# Shaping a minibinder for a Streptomyces glyoxalase-family protein

The target is a glyoxalase/fosfomycin resistance/dioxygenase domain-containing protein from an unclassified Streptomyces, possibly just one domain of it: MLYVFDLDESTSFYRDLLGLEVSLRTTTAALMVDASSGCQLYLRALGSNAPHTLGGIGLQCMIWTASDAEELRRCEEVLRKRDAHVSTGHAEGFDWVEGRDPSDVPVMVSHPGPDEVPRQEIITRIYAW

The starting design is an 83-residue minibinder: RFHHQEEVYRVPDLSFLDRVIEFVEELQAEIRERGLDGIRISAYEEGDNIFIEFSIENVGPYFDFFEELADEIDFFLEELERQ

This is the structural model for those sequences.
């Protein structure tokens, strides 16, 4: 589950980036789904639960594994067009793009996934420690 | 298009390590008991941080449980923050 400042802005962002569509919408929440892959994202507006701050205790980022390199490059284009891009890079056996969503949540898309690359290497890129 | 999604949580205080490990082990036992093969949780100590990795593969019928368990993680972390 992801806490957001504005449901319309965030649903637009994740529709463009991840190809998700709104399946259920309330005043304070949205469920986004990609029927072909089954990927889902649940969004809640700020104020229903107190979110954790970045850099403190709580959610630090989301990571999505693209099925191929072409999908990763498409994600990069979306991030750049929205001025949301932070970095693009390559490390031992994987590529990634990193951005910020409309609520300043770090979002990373990588290829290949954790089955082929140790998760600690991916996490290290996100946290820069 | 996308076949894996992950949420990464951080606890920047190693004094909570035993409580975090106990919580993660309880969730791992619940996941196994309920047969949620596509959902995983683990904890790692790295530097001065404890990380919780919480992931789902082949989202399918397990996503409602993934969100339910994510709420449990949020409640646990809120409790730690109030310490």
């Amino acid at each position: 589950m992801l806490y957001v400042f504005d449901l319309d802005e965030s649903t637009s962002f994740y529709r463009d980036l991840l190809g998700l569509e709104v399946s259920l919408r309330t005043t304070t929440a949205a469920l986004m789904v990609d029927a072909s892959s089954g990927c889902q994202l649940y969004l809640r507006a700020l104020g229903s639960n107190a979110p954790h701050t970045l850099g403190g205790i709580g959610l630090q980022c989301m990571i999505w594994t693209a099925s191929d390199a072409e999908e990763l490059r498409r994600c990069e284009e979306v991030l750049r067009k929205r001025d949301a891009h932070v970095s693009t890079g390559h490390a031992e056996g994987f590529d990634w793009v990193e951005g910020r969503d409309p609520s300043d949540v770090p979002v990373m898309v990588s290829h290949p996934g954790p089955d082929e690359v140790p998760r600690q290497e991916i996490i290290t890129r996100i946290y820069a420690w | 298009r996308f076949h894996h999604q992950e949420e990464v949580y951080r606890v920047p205080d190693l004094s909570f390590l035993d409580r975090v490990i106990e919580f993660v082990e309880e969730l791992q036992a619940e996941i196994r008991e309920r047969g949620l093969d596509g959902i995983r949780i683990s904890a790692y100590e790295e530097g001065d941080n404890i990380f919780i990795e919480f992931s789902i593969e082949n989202v399918g019928p397990y996503f409602d449980f993934f969100e339910e368990l994510a709420d449990e993680i949020d409640f646990f972390l809120e409790e730690l923050e109030r310490q």

The binder's first strand pairs, backbone to backbone, with the target's strand from Gly58 to Thr65. Its N-terminal loop lies near the target's Trp64 and Glu71, its other strands face the target's Arg119 and Ile123, and its second helix reaches the target's Gln40 and Ile57.

All structures and binding effects here are model predictions, so experiments might disagree. Each mutant is compared with the reference, the best design so far. Swaps always name binder residues.

## The strands and their flanks

Q: Glu57, on the binder's third strand, has no steady target contact. What does Glu57His do?

A: Predicted binding is about unchanged, and the reference stays. Histidine only grazes the target's Asp115, apparently too lightly to matter.

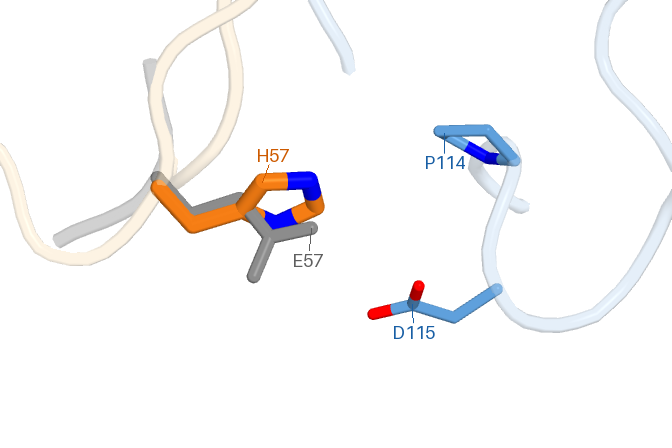
Glu57His near the target's Pro114 and Asp115, with the old side chain gray, the new one orange and target residues blue. In every panel, a dashed line is a polar contact in that particular model; only those that persist from model to model count as bonds in the text.

Q: His3, on the first strand, rests against the target's Thr65 and shares backbone hydrogen bonds with it. How does His3Thr fare?

A: It is predicted to boost binding and becomes the reference. Threonine keeps the backbone pairing and leans on the target's Ser67, while the binder's Phe2 now reaches the target's Thr65. Threonine's branched side chain favors strands, which may steady this pairing.

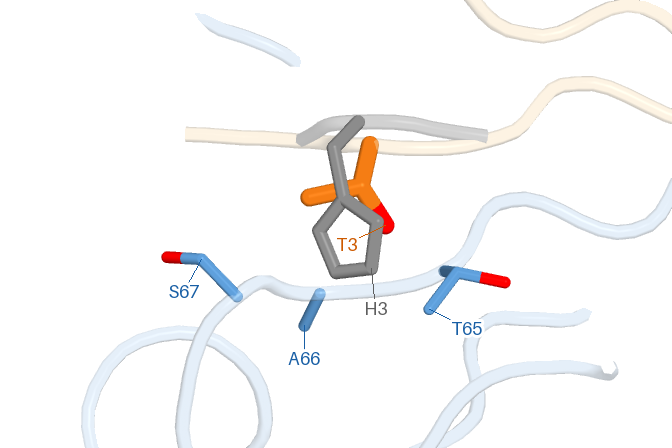
His3Thr with the target's Thr65, Ala66 and Ser67.

Q: Along that strand, Gln5 touches the target's Trp64, Glu6 meets its Ile63 and forms a salt bridge with its Arg119, and Tyr9 lies on its Gly58 and Leu59. What about Gln5Met + Glu6Phe + Tyr9Arg?

A: Predicted binding is sharply reduced. Met5 still touches the target's Trp64 and Phe6 spreads across more surface, but the salt bridge is gone. Arg9 shifts from the target's Leu59 to its Gln60, and the binder's Val8 loses a backbone bond. The lost charge pairing may contribute, though no single swap can be blamed.

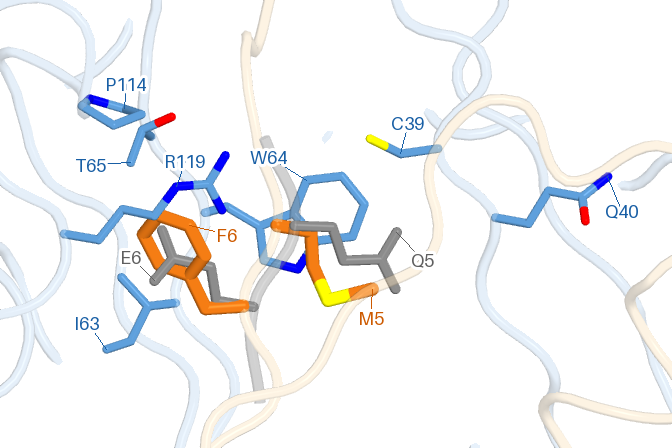
Gln5Met and Glu6Phe with the target's Ile63, Trp64 and Arg119.

Q: Glu81, on the second helix, presses against the target's Ile57. What follows from Glu81Ala?

A: Predicted binding is improved, and this mutant is the new reference. Alanine hardly reaches that isoleucine, while the binder's Val59 regains contact with the target's Gly38 and Cys39. The benefit plausibly comes from removing a charge beside a hydrophobic side chain, and alanine also suits a helix.

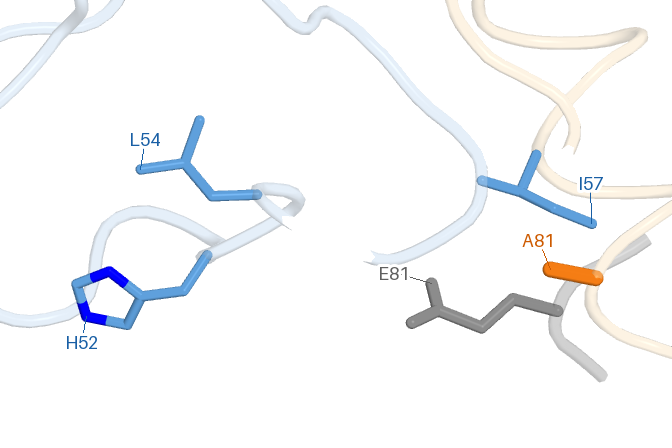
Glu81Ala with the target's His52, Leu54 and Ile57.

Q: Phe2, in the N-terminal loop, nestles among the target's Leu18, Trp64, Thr65, Ala66, Glu71 and Cys75. What does Phe2Val change?

A: The swap is predicted to weaken binding greatly. Valine keeps the target's Trp64 and Thr65 but leaves the others, turning toward its Ser37 and Cys39. It is probably too short to fill the largely hydrophobic pocket that the ring occupies.

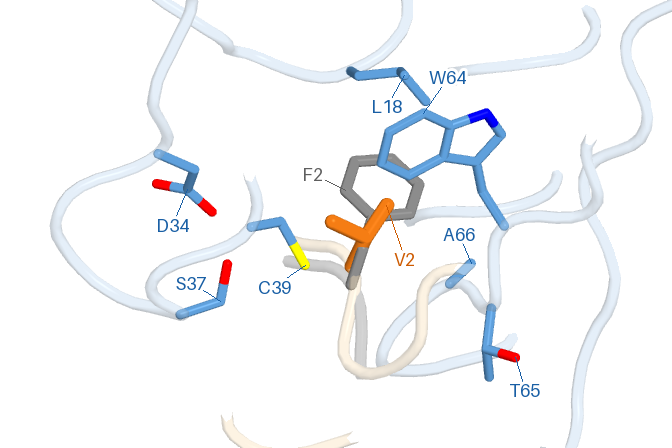
Phe2Val with the target's Leu18, Ser37, Cys39 and Trp64.

Q: Glu46, on the second strand, touches the target's Thr124. How does Glu46Ala compare?

A: Predicted binding stays about level, so the swap is not kept. Alanine barely reaches the threonine, suggesting that this contact contributes little.

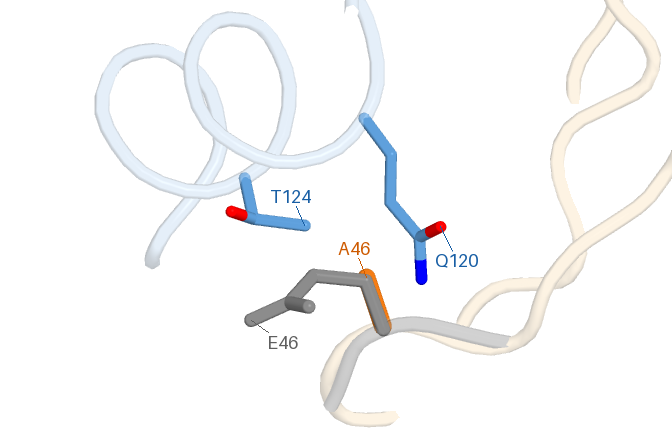
Glu46Ala with the target's Gln120 and Thr124.

Q: Glu6 lies against the target's Ile63 and pairs its charge with the target's Arg119. What happens with Glu6Val alone?

A: This is predicted to diminish binding. The backbone pairing survives, but the side-chain contacts and salt bridge vanish, as does a bridge from the binder's Arg40 to the target's Asp115. Valine suits strands, yet this spot seems to need a negative charge.

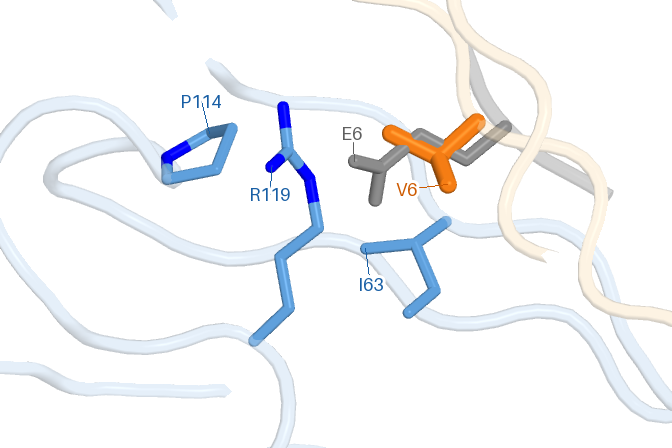
Glu6Val with the target's Ile63, Pro114 and Arg119.

Q: Glu67, on the second helix, hydrogen-bonds to the backbone of the target's Met1. What is the effect of Glu67Phe?

A: Predicted binding is reduced. The ring rests on the target's Tyr42 but cannot make the hydrogen bond, and the binder's Leu77 slips off the target's Gly58. A bulky ring may nudge the helix out of place.

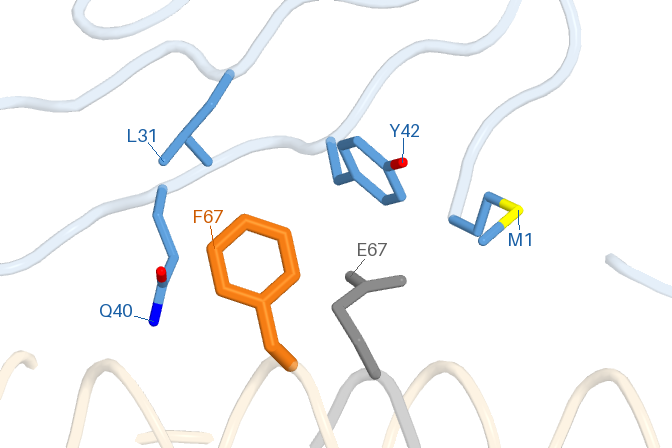
Glu67Phe with the target's Met1, Gln40 and Tyr42.

## Around the strand pairing and loops

Q: His4 pairs its backbone with the target's Thr65 and touches both that residue and the target's Pro114. What does His4Ala do?

A: Predicted binding hardly moves, and the reference stands. Only the backbone pairing remains, so it is probably what counts here. The binder's Glu67 also loses its hydrogen bond, suggesting that this bond alone does not explain the Glu67Phe result.

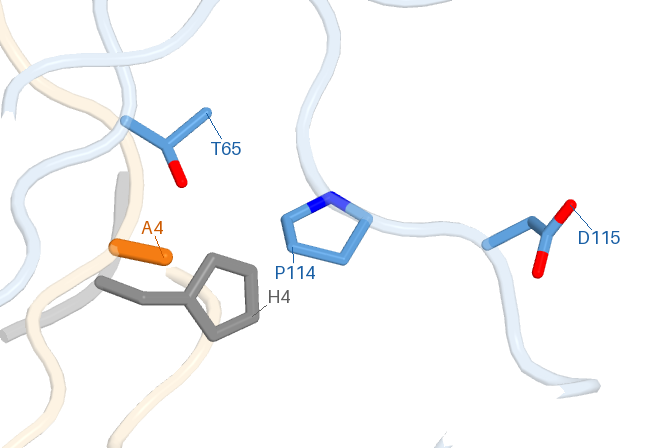
His4Ala with the target's Thr65, Pro114 and Asp115.

Q: Asn58, in the loop after the third strand, makes no lasting target contact. What about Asn58Glu?

A: Predicted binding is essentially unchanged, and the swap is set aside. Glutamate finds no steady partner either, as expected of a position on the fringe.

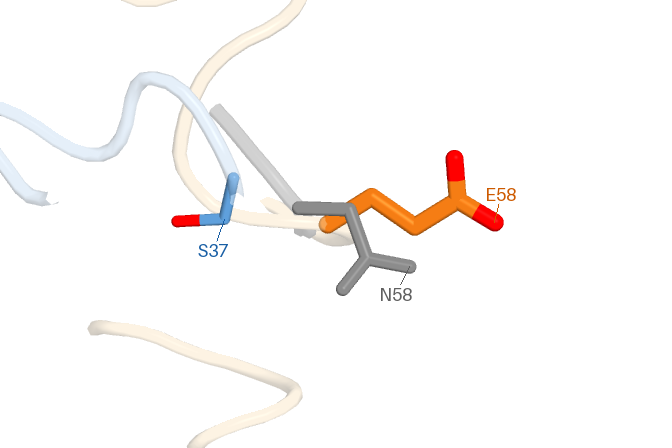
Asn58Glu near the target's Ser37.

Q: Arg1 touches the target's Ser67 and hydrogen-bonds through its backbone to that serine and the target's Glu71. Glu53, on the third strand, meets the target's Arg119 and Ile123, while Val59, in a loop, covers its Gly38, Cys39 and Gln40. How does Arg1Gly + Glu53Asp + Val59Pro fare?

A: The trio is predicted to strengthen binding, and all three swaps enter the reference. Gly1 retains the backbone bonds, Asp53 stays on the target's Arg119, and Pro59 stays on its Gly38 and Cys39. Each touches less than before, so the contacts do not explain the gain. Proline may stiffen the loop, but the credit cannot be divided.

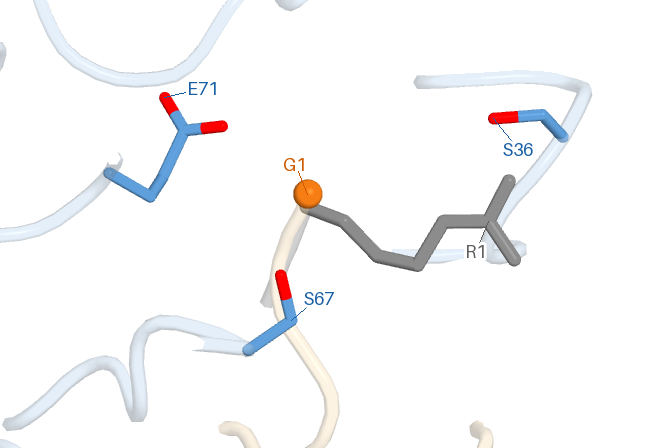
Arg1Gly with the target's Ser36, Ser67 and Glu71.

Q: Glu6 now touches the target's Ile63 and Pro114 while bridging to its Arg119. What comes of Glu6Asp?

A: Predicted binding is much the same, so Glu6 stays. The shorter aspartate gives up side-chain contact with the target's Ile63 and Pro114 but keeps the salt bridge. Set beside Glu6Val, this suggests that charge matters more than length.

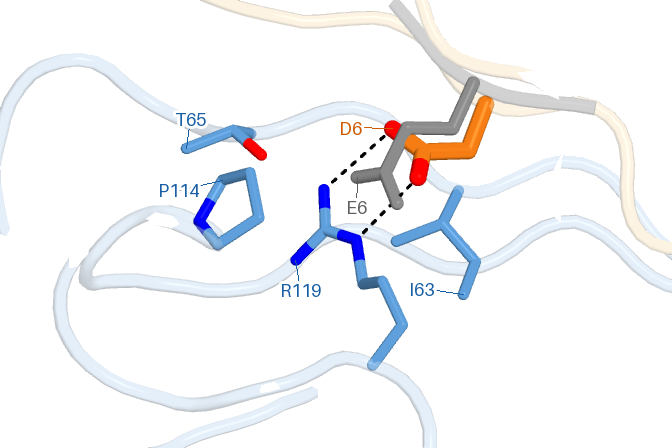
Glu6Asp with the target's Ile63, Pro114 and Arg119.

Q: Val11, at the end of the first strand, sits against the target's Ile57. What does Val11Arg do?

A: It is predicted to diminish binding severely, and the mutant cannot be placed reliably on the target. With no contacts to read, a reasonable guess is that a long, charged side chain disrupts a snug hydrophobic pairing.

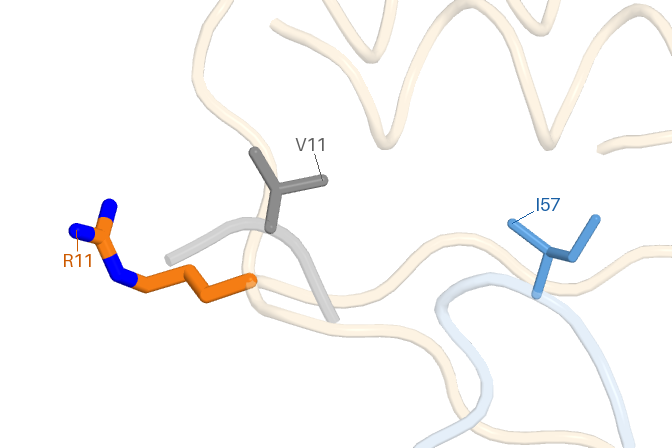
Val11Arg with the target's Ile57.

Q: Phe2 occupies the pocket lined by the target's Leu18, Trp64 and Cys75, with its Glu71 alongside. How does Phe2Arg behave?

A: Predicted binding is drastically reduced, and no trustworthy bound arrangement emerges. Arginine could in principle pair with that glutamate, but burying a charge among nonpolar side chains is likely too costly.

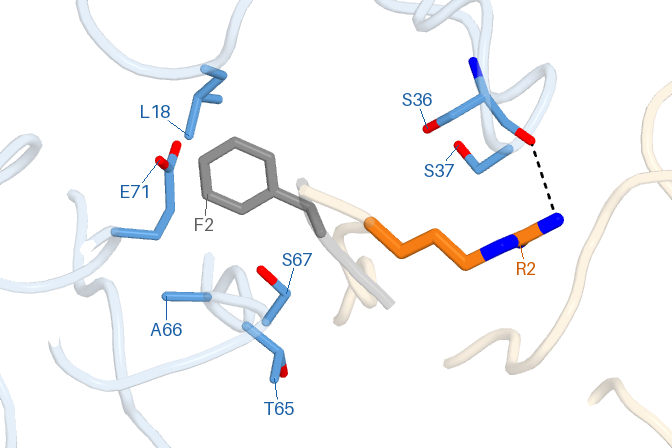
Phe2Arg with the target's Leu18, Ala66 and Glu71.

Q: Gly1 makes backbone bonds to the target's Ser67 and Glu71, Phe2 fills its pocket, and Asp74, on the second helix, has no steady target contact. What about Gly1Ser + Phe2Val + Asp74Glu?

A: Together they are predicted to weaken binding. Ser1 preserves the bonds and Glu74 finds no partner. Val2 touches the target's Leu18 and Trp64 but drifts toward its Asp34, Ser37 and Cys39, abandoning its Ala66, Glu71 and Cys75. Given Phe2Val's earlier result, the missing ring is the likeliest cause.

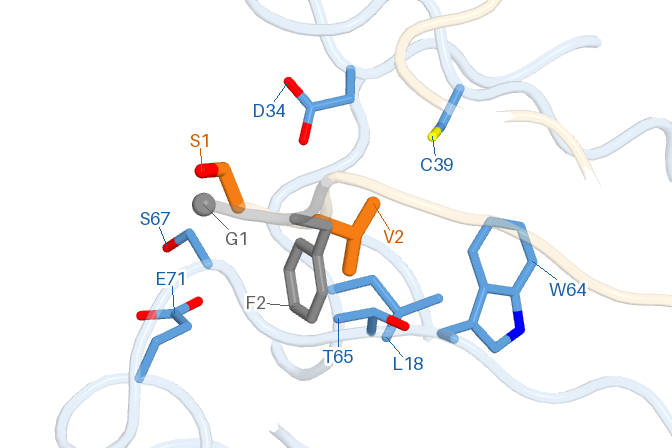
Gly1Ser and Phe2Val with the target's Leu18, Asp34, Trp64 and Ser67.

## The sheet's face and the rim of the site

Q: Tyr44, on the second strand, lies against the target's Gln120 and Ile123. What does Tyr44Glu bring?

A: Predicted binding falls steeply. Glutamate forms a salt bridge with the target's Arg119, but the ring's contacts disappear and the binder's His4, Gln5 and Glu6 each lose a contact. The new charge pair apparently cannot replace aromatic packing on this target helix.

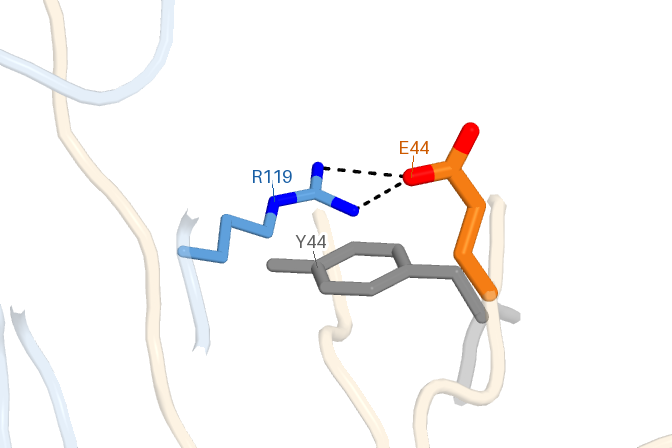
Tyr44Glu with the target's Arg119, the old binder laid onto the new pose.

Q: Ala81 only brushes the target's Ile57. How does Ala81Trp compare?

A: It is predicted to diminish binding. Tryptophan settles on the target's His52 instead, and distant contacts shift: the binder's Phe63 gains some, while its Asp53 leaves the target's Arg119. Since alanine outperforms both glutamate and tryptophan, this position seems to prefer something small.

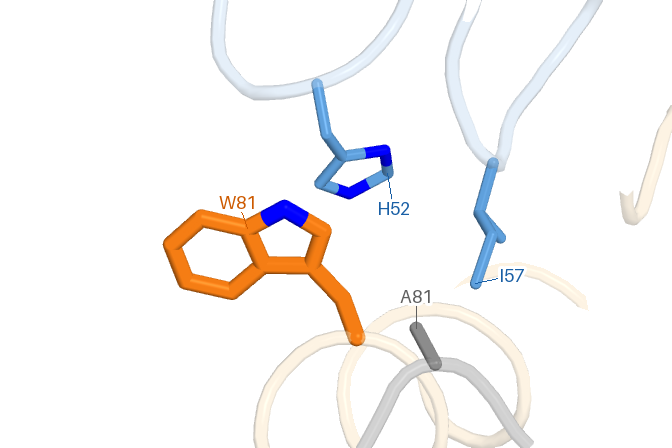
Ala81Trp with the target's His52 and Ile57.

Q: Pro12, just past the first strand, rests on the target's Gly56 and Ile57. Glu46 touches the target's Thr124, and Asn58 now skims its Ser37. What happens with Pro12Leu + Glu46Gln + Asn58Gln?

A: Predicted binding is greatly reduced, and the binder's placement becomes uncertain. Positions 46 and 58 tolerate other swaps, so suspicion falls on losing the rigid proline, although that swap is not tested alone.

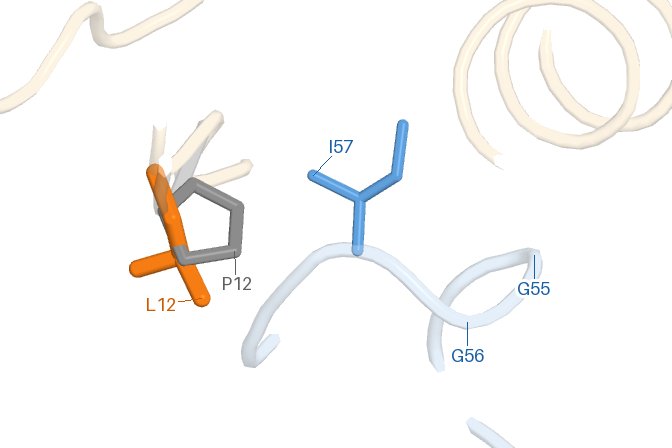
Pro12Leu with the target's Gly55, Gly56 and Ile57.

Q: Thr3 pairs with the target's Thr65 and touches its Ser67, Glu57 now sits near the like-charged target Asp115, and Phe63, on the second helix, meets the target's Gln40. What does Thr3Met + Glu57Lys + Phe63Tyr do?

A: The combination is predicted to weaken binding markedly. Met3 and Tyr63 keep the old contacts, Lys57 gains a salt bridge with the target's Asp115, and the binder's Arg10 stops packing against the target's Gly55. These changes do not account for so large a drop.

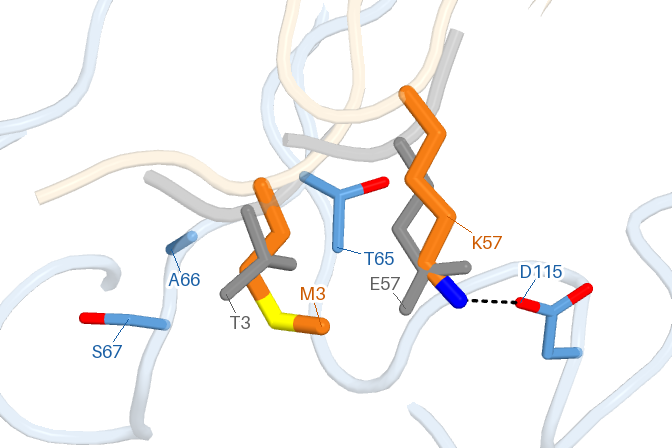
Thr3Met and Glu57Lys with the target's Thr65, Ser67 and Asp115.

## The interface as a whole

The best design carries Arg1Gly + His3Thr + Glu53Asp + Val59Pro + Glu81Ala. Its interface is modelled with confidence, and its predicted binding is greatly improved over the start.

Its sequence is: GFTHQEEVYRVPDLSFLDRVIEFVEELQAEIRERGLDGIRISAYEEGDNIFIDFSIENPGPYFDFFEELADEIDFFLEELARQ

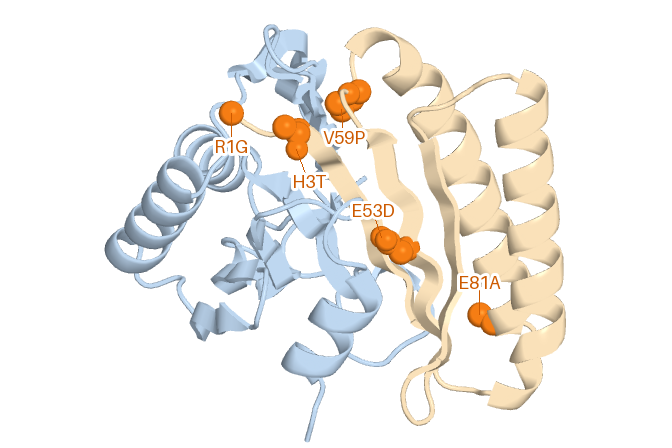
The whole final complex, target pale blue and binder pale orange, with side chains that differ from the start as orange spheres.

The predictions favor a binder strand paired along the target's Gly58 to Thr65, with nonpolar anchors at both ends. At one end, the binder's Phe2 fills the pocket by the target's Leu18 and Trp64. At the other, the binder's Val11 and probably Pro12 hold the target's Ile57. Between them, the binder does well with threonine at position 3 and an acid, of either length, at position 6 facing the target's Arg119.

Beyond that strand, the predictions favor the binder's aromatic Tyr44 against the target's Ile123, glutamate over phenylalanine at binder position 67, and a small side chain at 81. The binder's Gly1, Asp53 and Pro59 are supported only as a set, while its positions 4, 46, 57 and 58 each tolerate the single swap tried.

The predictions argue against shrinking the ring at binder position 2, putting charge at 2, 11 or 44, removing the acid at 6, or adding bulk at 67 or 81. An extra salt bridge is no guarantee of stronger predicted binding, especially when it costs existing packing.